# Fitting a nanobody to a loop-rich site on an isomerase

A protein surface built largely from loops poses a mixed chemical problem. Its exposed backbone needs hydrogen-bond partners, its hydrophobic side chains need cover, and its charges need compensation for any water they lose. Here a nanobody (VHH) faced such a site on N-(5'-phosphoribosyl)anthranilate isomerase from Ktedonobacter sp. Every structure and change in binding described was predicted by computation, not measured.

Target sequence: MRTLLAGANESIQVKICGLRTHVHLNAAIEAGADMLGFIFYEPSHRYIQPAQMKMLLENTRFSSLPEDGQHVPDLVGVFVNEDADCINDIAERIGLHFVQLHGNESPEFCQLIKRPVIKALQLDNSEDRGKVKAYRETSWRILLDTPSNAWGGTGATHDWSLARSVAQNTPILLAGGLTPQNVAEAISQVRPWGVDVSSGVETNKHKDVTKIQAFIQQVRHGIALQRNP

Starting nanobody: QVQLVESGGGSVQAGGSLRLSCAASGVGFEILSMGWFRQAPGKQREFVAAINMDNGYAYYADSVKGRFTITRDNAKNTMYLQMDSLKPEDTAVYYCNAYARFGGGRRYVYWGQGTQVTVSS

Predicted starting complex, target first:
Amino acid sequence: MRTLLAGANESIQVKICGLRTHVHLNAAIEAGADMLGFIFYEPSHRYIQPAQMKMLLENTRFSSLPEDGQHVPDLVGVFVNEDADCINDIAERIGLHFVQLHGNESPEFCQLIKRPVIKALQLDNSEDRGKVKAYRETSWRILLDTPSNAWGGTGATHDWSLARSVAQNTPILLAGGLTPQNVAEAISQVRPWGVDVSSGVETNKHKDVTKIQAFIQQVRHGIALQRNP
Amino acid sequence: QVQLVESGGGSVQAGGSLRLSCAASGVGFEILSMGWFRQAPGKQREFVAAINMDNGYAYYADSVKGRFTITRDNAKNTMYLQMDSLKPEDTAVYYCNAYARFGGGRRYVYWGQGTQVTVSS
């Protein structure tokens, strides 16, 4: 309990998404990720077959077992417009803790999922905040997938003001364009429940161990440096 | 904080059976799952079996499927491992673990001290 105050950002949940290999999974676990994302959407270059994920998890248990009292991450399966029975079958077979819905799934569809749902939303403008209310009733958490330009920013600067306004009343996972270099600023501006990263910890479309470590360290220490770590 | 205590280890001839138990104690937690791992001398610790405490769904390593059975007693926060048709290769220190969730939604793992199982040929 006391470590939350010492780290300042210890309560911010960190999700590393698009994992497919033993090396990168272990790196995320060792660096202290709170959630591990696996993509079950075949068109994605980050796709992993359910059977491959099951084997990956079994092998990792031998090489990277957590220590006594250690925080351990939750397993998140990411789906896009997939049949609910298929989602529920995969979640049960693999032992997923959460299901992330990243397509056009309705609030009613979310209620068909037998695991707590993370619903991904893209908000283009402030009028889209009404979408958040509809899903808040049917989802465990909202993930805001925010391309930098979609939040009213100009040029290369990140503008998270819309995400900030949503986060004031709803615990969110902030996603979209996050990197080791910008995540501390994003957290400071948005005050999210958590952050999600995929491409921002990759080099040449492949996960990068150093970037995974750096991303999580910036989440844990970005605000902690402001609070005398 | 969760404390785990294993019991039931011992020595047995090949083909024999043993029953391990692991009791969890503490306050302010919800046990999500419990499991067994084992470590033979000079080897890495390996997964044996686990059980979801909410719904009773069990998982097994391929090497023990059909021979080991994991069960639970939620009233006592206790998990059991029935080990049948034991082989010398099953000789190891068996550790239980538990995954628990506290306020804030974070998940933590806790380990027991281990109990020795020895299977003679």

Residues are numbered sequentially along each chain, without an antibody scheme. Each round applied one or two swaps to the parent, meaning the best design so far.

## CDR3 along the target's loop

At the start, the nanobody's third binding loop, CDR3, ran beside the target stretch from Pro66 to Asp74. Framework residues Phe37, Arg45 and Trp111 gathered around target Leu65.

Round 1 put serine in place of Arg101 and alanine in place of Arg106, and predicted affinity fell. Arg101 had formed a salt bridge with target Asp74, while Arg106 had lain against target Glu10 and His71 and hydrogen-bonded to the Glu10 backbone. The variant could not be placed reliably, but short, neutral side chains probably could not replace those contacts.

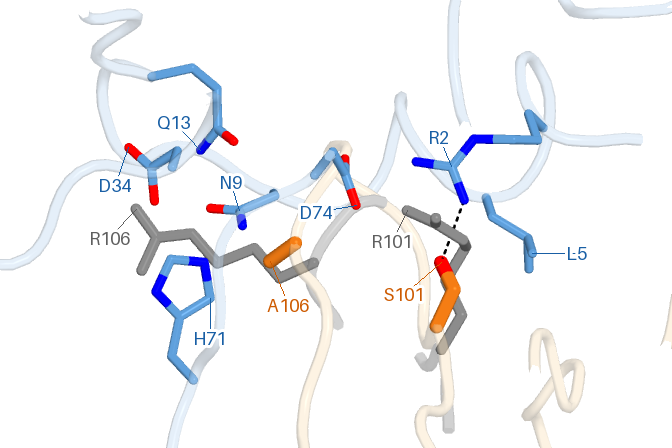
Serine at 101 and alanine at 106 (orange) replace the arginines (gray), with target residues including Asp34, His71 and Asp74 in blue. Throughout, dashed lines are the polar contacts of just the one model drawn; the description keeps to bonds found in a majority of the models.

With glutamate in place of Tyr110, round 2 brought a steep fall in predicted affinity. The tyrosine had rested on target Gly69, and no dependable pose emerged without it. A ring can cover the backbone that glycine leaves exposed, whereas a carboxylate may be unwelcome beside target Glu67 and Asp68.

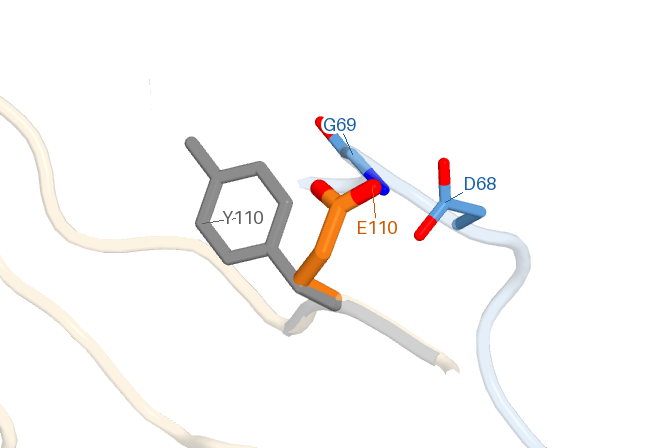
Glutamate in place of Tyr110, laid onto the parent's pose, with target Asp68 and Gly69.

Round 3 tried lysine in place of Tyr108, which lowered predicted affinity. The ring had leaned on target Gln70 and His71. Where the lysine would sit was uncertain, though its slender, flexible chain plausibly offered a poorer packing surface.

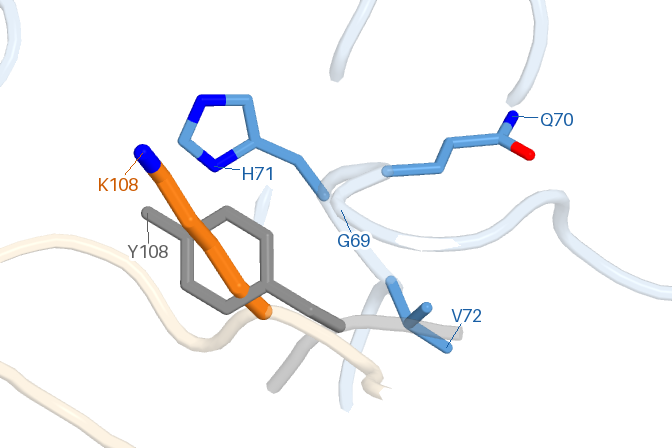
Lysine in place of Tyr108, with target Gly69 through Val72.

Tryptophan in place of Arg107 and alanine in place of Val109 came together in round 4, and predicted affinity dropped sharply. Arg107 had made a salt bridge to target Asp74, hydrogen bonds to His97 and the backbone of Val72 and Pro73, and packing contacts with Val72 and His97. Val109 had nestled against target Pro66, Gln70 and Val72, pairing its backbone with Gly69 and Gln70. The variant had no clear placement, and either swap could have disrupted this close fit.

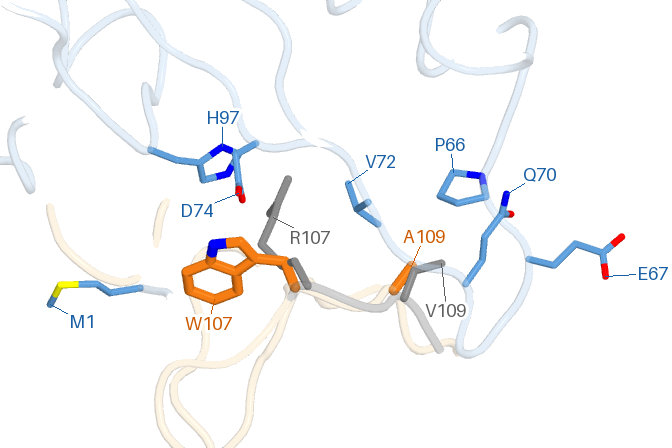
Tryptophan at 107 and alanine at 109, with target residues including Pro66, Val72, Asp74 and His97.

In round 5, arginine in place of Tyr108 left predicted affinity about level, so the parent kept its tyrosine. Arginine retained the packing on target Gln70 and exchanged the His71 contact for a hydrogen bond to the Gly69 backbone. The pose shifted, bringing binder Tyr57 onto target Lys114 and taking binder Val109 off Gln70. Since lysine carries the same charge and fared worse, arginine's flat guanidinium group may have been the better substitute for a ring.

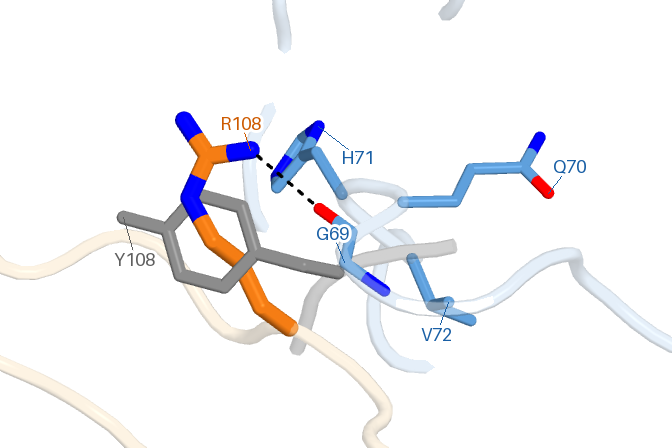
Arginine in place of Tyr108, with target Gly69 through Val72.

Round 6 placed arginine in place of Gly105, and predicted affinity declined. The glycine had no lasting target contact and the variant's pose was unresolved, so contacts did not explain the result.

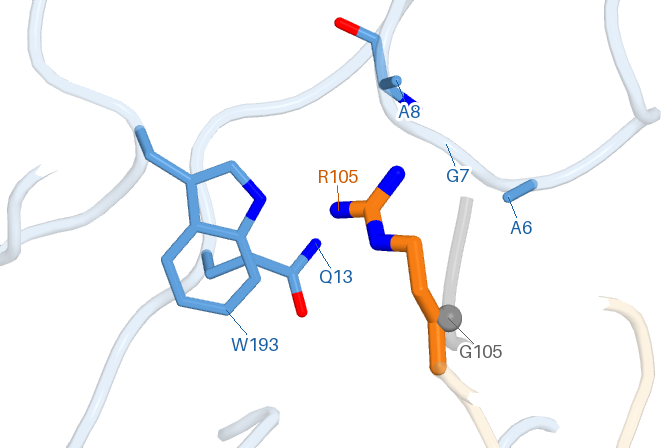
Arginine in place of Gly105, with target residues including Gln13 and Trp193.

Tyrosine in place of Arg106, in round 7, reduced predicted affinity. The swap removed a positive charge near target Arg220, but also the side chain that had engaged target Glu10 and His71. No trustworthy pose resulted, which suggested that arginine's contacts outweighed any repulsion.

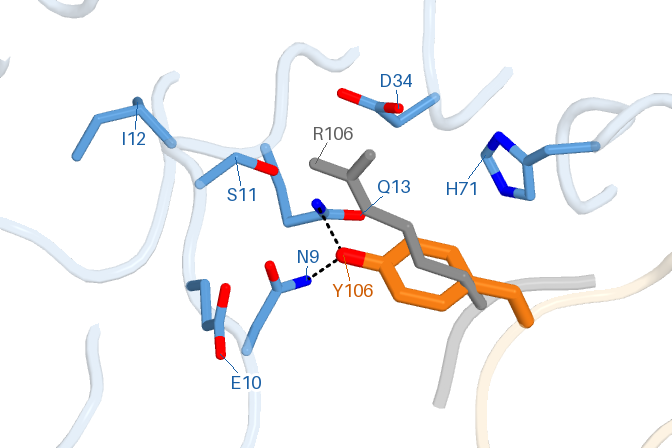
Tyrosine in place of Arg106, with target residues including Glu10, Asp34 and His71.

## CDR2 and the middle of CDR3

Round 8 introduced arginine in place of Asp54, in CDR2. Predicted affinity rose, and this variant became the parent. Neither residue held a steady target contact, and elsewhere binder Tyr108 lost its packing on target Gln70, as did binder Val109 on target Val72. The contacts left the gain unexplained, although reversing a charge could have acted at longer range.

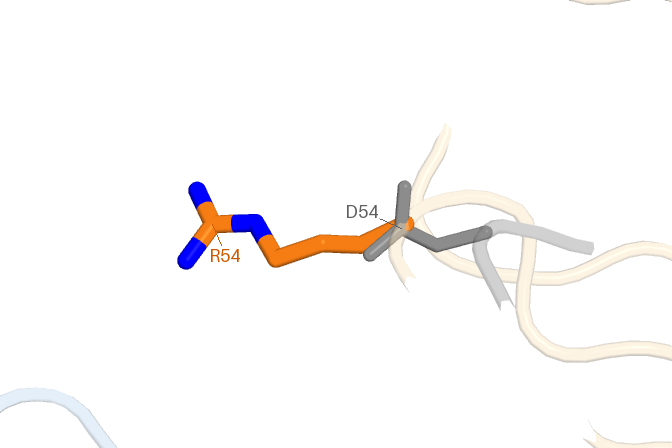
Arginine in place of Asp54, with no target residue near enough to draw.

Round 9 combined proline in place of Phe102 with serine in place of Gly103, and predicted affinity fell a long way. Neither original residue had consistently touched the target, and the variant found no convincing pose. Both swaps restrict the backbone, so an altered CDR3 shape was one possible cause.

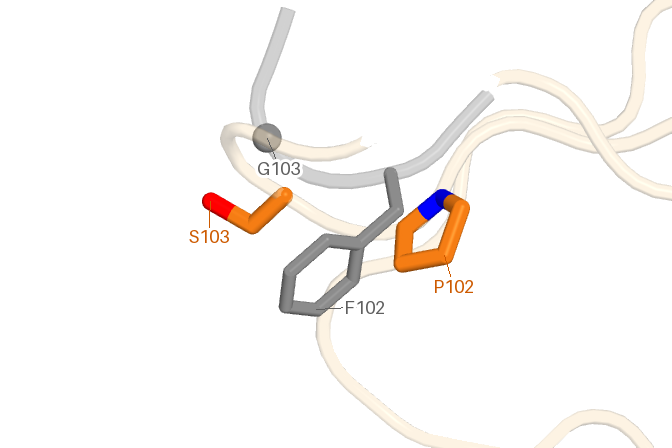
Proline at 102 and serine at 103, laid onto the parent's pose, with no target residue near enough to draw.

Glutamate in place of Asn55 joined tyrosine in place of Arg106 for round 10, giving a large fall in predicted affinity. Asn55 had no regular partner, but in this parent Arg106 had added a salt bridge with target Asp34 to its earlier contacts. Losing that bridge may have mattered, though the pose was uncertain and the glutamate's share could not be separated.

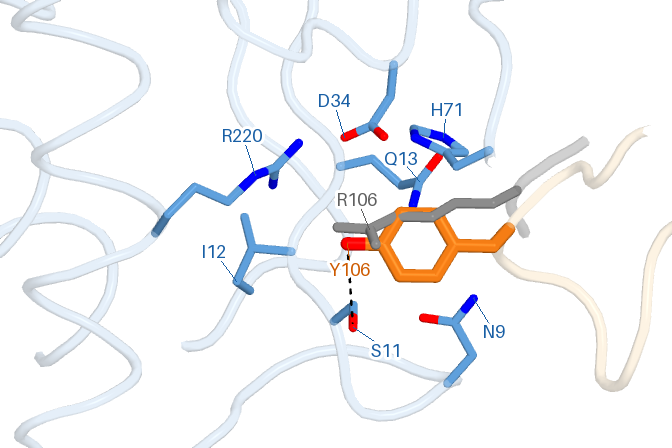
Tyrosine in place of Arg106, with target residues including Asp34, His71 and Arg220.

Round 11 put glycine in place of Tyr99 and tyrosine in place of Arg107. Predicted affinity plunged. Both original side chains had covered target Val72, and the arginine had also held target Asp74 and His97. The variant could not be positioned with confidence, but glycine offers no side chain for packing and tyrosine cannot form a salt bridge, so both may have contributed.

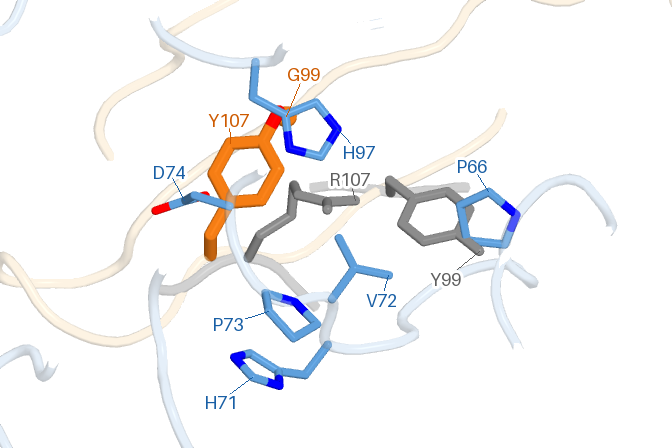
Glycine at 99 and tyrosine at 107, with target residues including Val72, Asp74 and His97.

Round 12 tested arginine in place of Gly105 on the Arg54 parent, and predicted affinity fell heavily. Here the glycine had just grazed target Gln13 and Trp193. Arginine again gave no reliable pose, perhaps because the loop needed glycine's small size or flexibility.

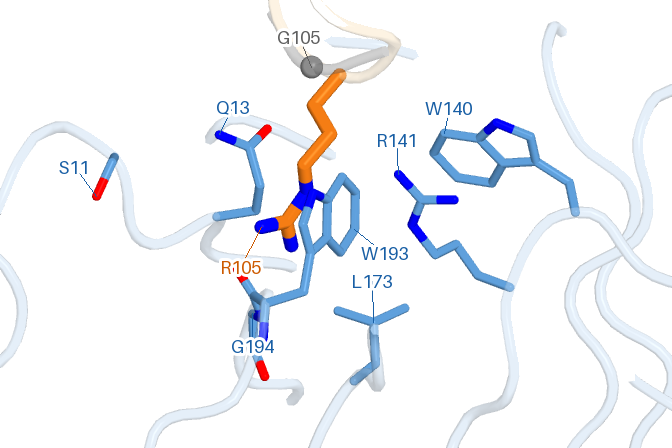
Arginine in place of Gly105, laid onto the parent's pose, with target residues including Gln13, Trp140 and Trp193.

## CDR1 and CDR3

Round 13 paired aspartate in place of Gly28, in CDR1, with proline in place of Phe102. Predicted affinity rose strongly, and both swaps passed into the parent. Neither position had a steady target contact before or after. However, binder Glu30 gained a salt bridge with target Arg141, along with packing and a hydrogen bond to target Trp140. Binder Tyr57, Arg101 and Tyr110 lost their packing on target Glu92, Phe98 and Gly69, respectively.

The benefit therefore seemed indirect, perhaps a resettling of the loops, and neither swap could be credited alone. Pro102 had also been part of the losing pair in round 9, a reminder that a double swap gives no verdict on either member.

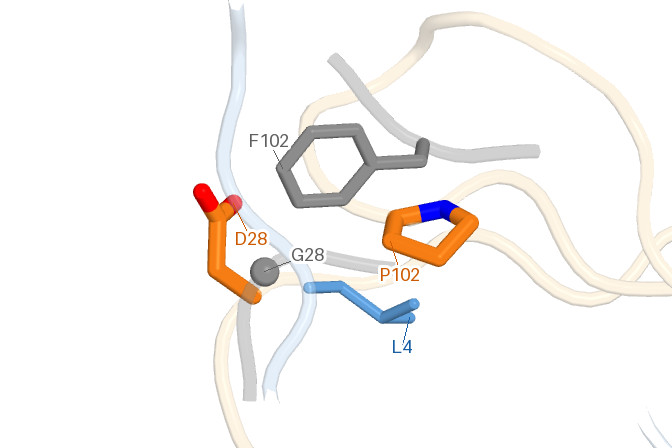
Aspartate at 28 and proline at 102, with the previous binder laid onto the new pose and target Leu4 drawn.

Proline in place of Gly104, in round 14, sent predicted affinity far down. The glycine backbone had hydrogen-bonded to target Trp193. Proline constrains the backbone and lacks an amide hydrogen, so it may have prevented that bond, though no firm pose was available to show it.

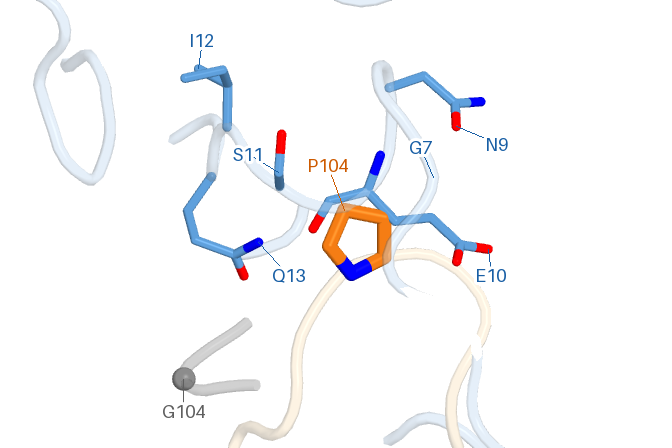
Proline in place of Gly104, laid onto the parent's pose, with target Gly7 and Asn9 through Gln13.

Round 15 used methionine in place of Arg106 and threonine in place of Val109, and the fall in predicted affinity was large. Arg106 had formed a salt bridge with target Asp34 and a hydrogen bond with His71, while Val109 had packed against target Pro66 and Val72. The new arrangement was unclear. Removing the charge, or setting a hydroxyl against a hydrophobic patch, could each have been costly.

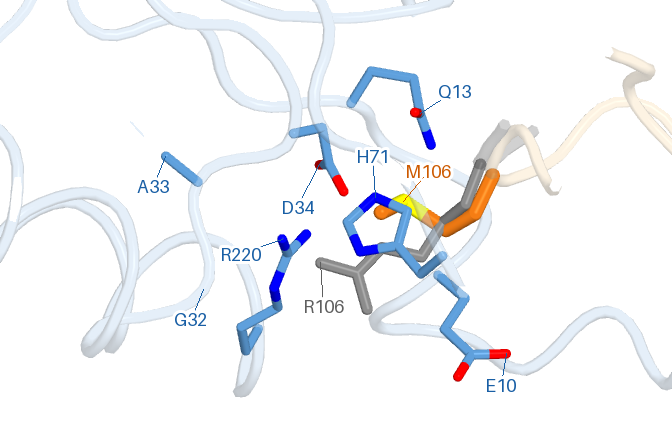
Methionine in place of Arg106, laid onto the parent's pose, with target residues including Asp34, His71 and Arg220.

## The whole interface

The best design came from round 13 and carried Asp28, Arg54 and Pro102. Its predicted affinity was far above that of the starting nanobody, and its interface was modelled with confidence.

Final nanobody: QVQLVESGGGSVQAGGSLRLSCAASGVDFEILSMGWFRQAPGKQREFVAAINMRNGYAYYADSVKGRFTITRDNAKNTMYLQMDSLKPEDTAVYYCNAYARPGGGRRYVYWGQGTQVTVSS

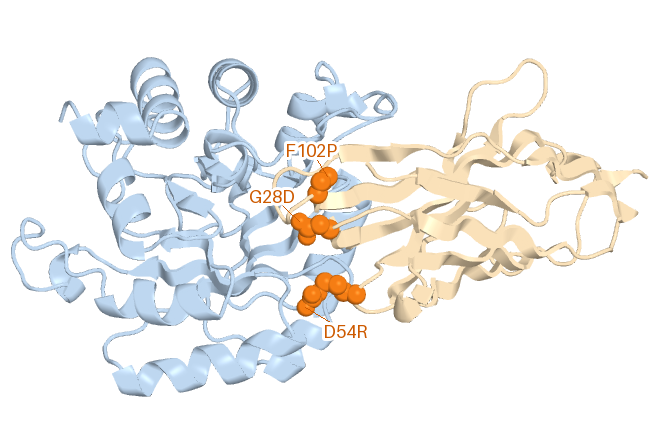
The final complex, with the target pale blue, the binder pale orange and the side chains that differ from the start as orange spheres.

In this model, CDR2 was well engaged. Binder Arg54 lay against target Trp140 and hydrogen-bonded to the Ser139 backbone, while binder Asn52, Asn55 and Tyr59 bonded to the backbone of target Lys114.

Overall, the predictions favored a binder that paired its CDR3 backbone with the target loop and met the acids Asp34 and Asp74 with arginines at 101, 106 and 107. They favored keeping hydrophobic Val109 and aromatic Tyr99 over target Pro66 and Val72, tyrosine or arginine at 108, and glycines at 104 and 105. The best model also set binder Glu30 and Leu32 against target Trp140, though neither position was varied. Changes to avoid, on these predictions, were removing the CDR3 arginines, putting lysine at 108 or glutamate at 110, and stiffening or crowding the loop at 104 and 105.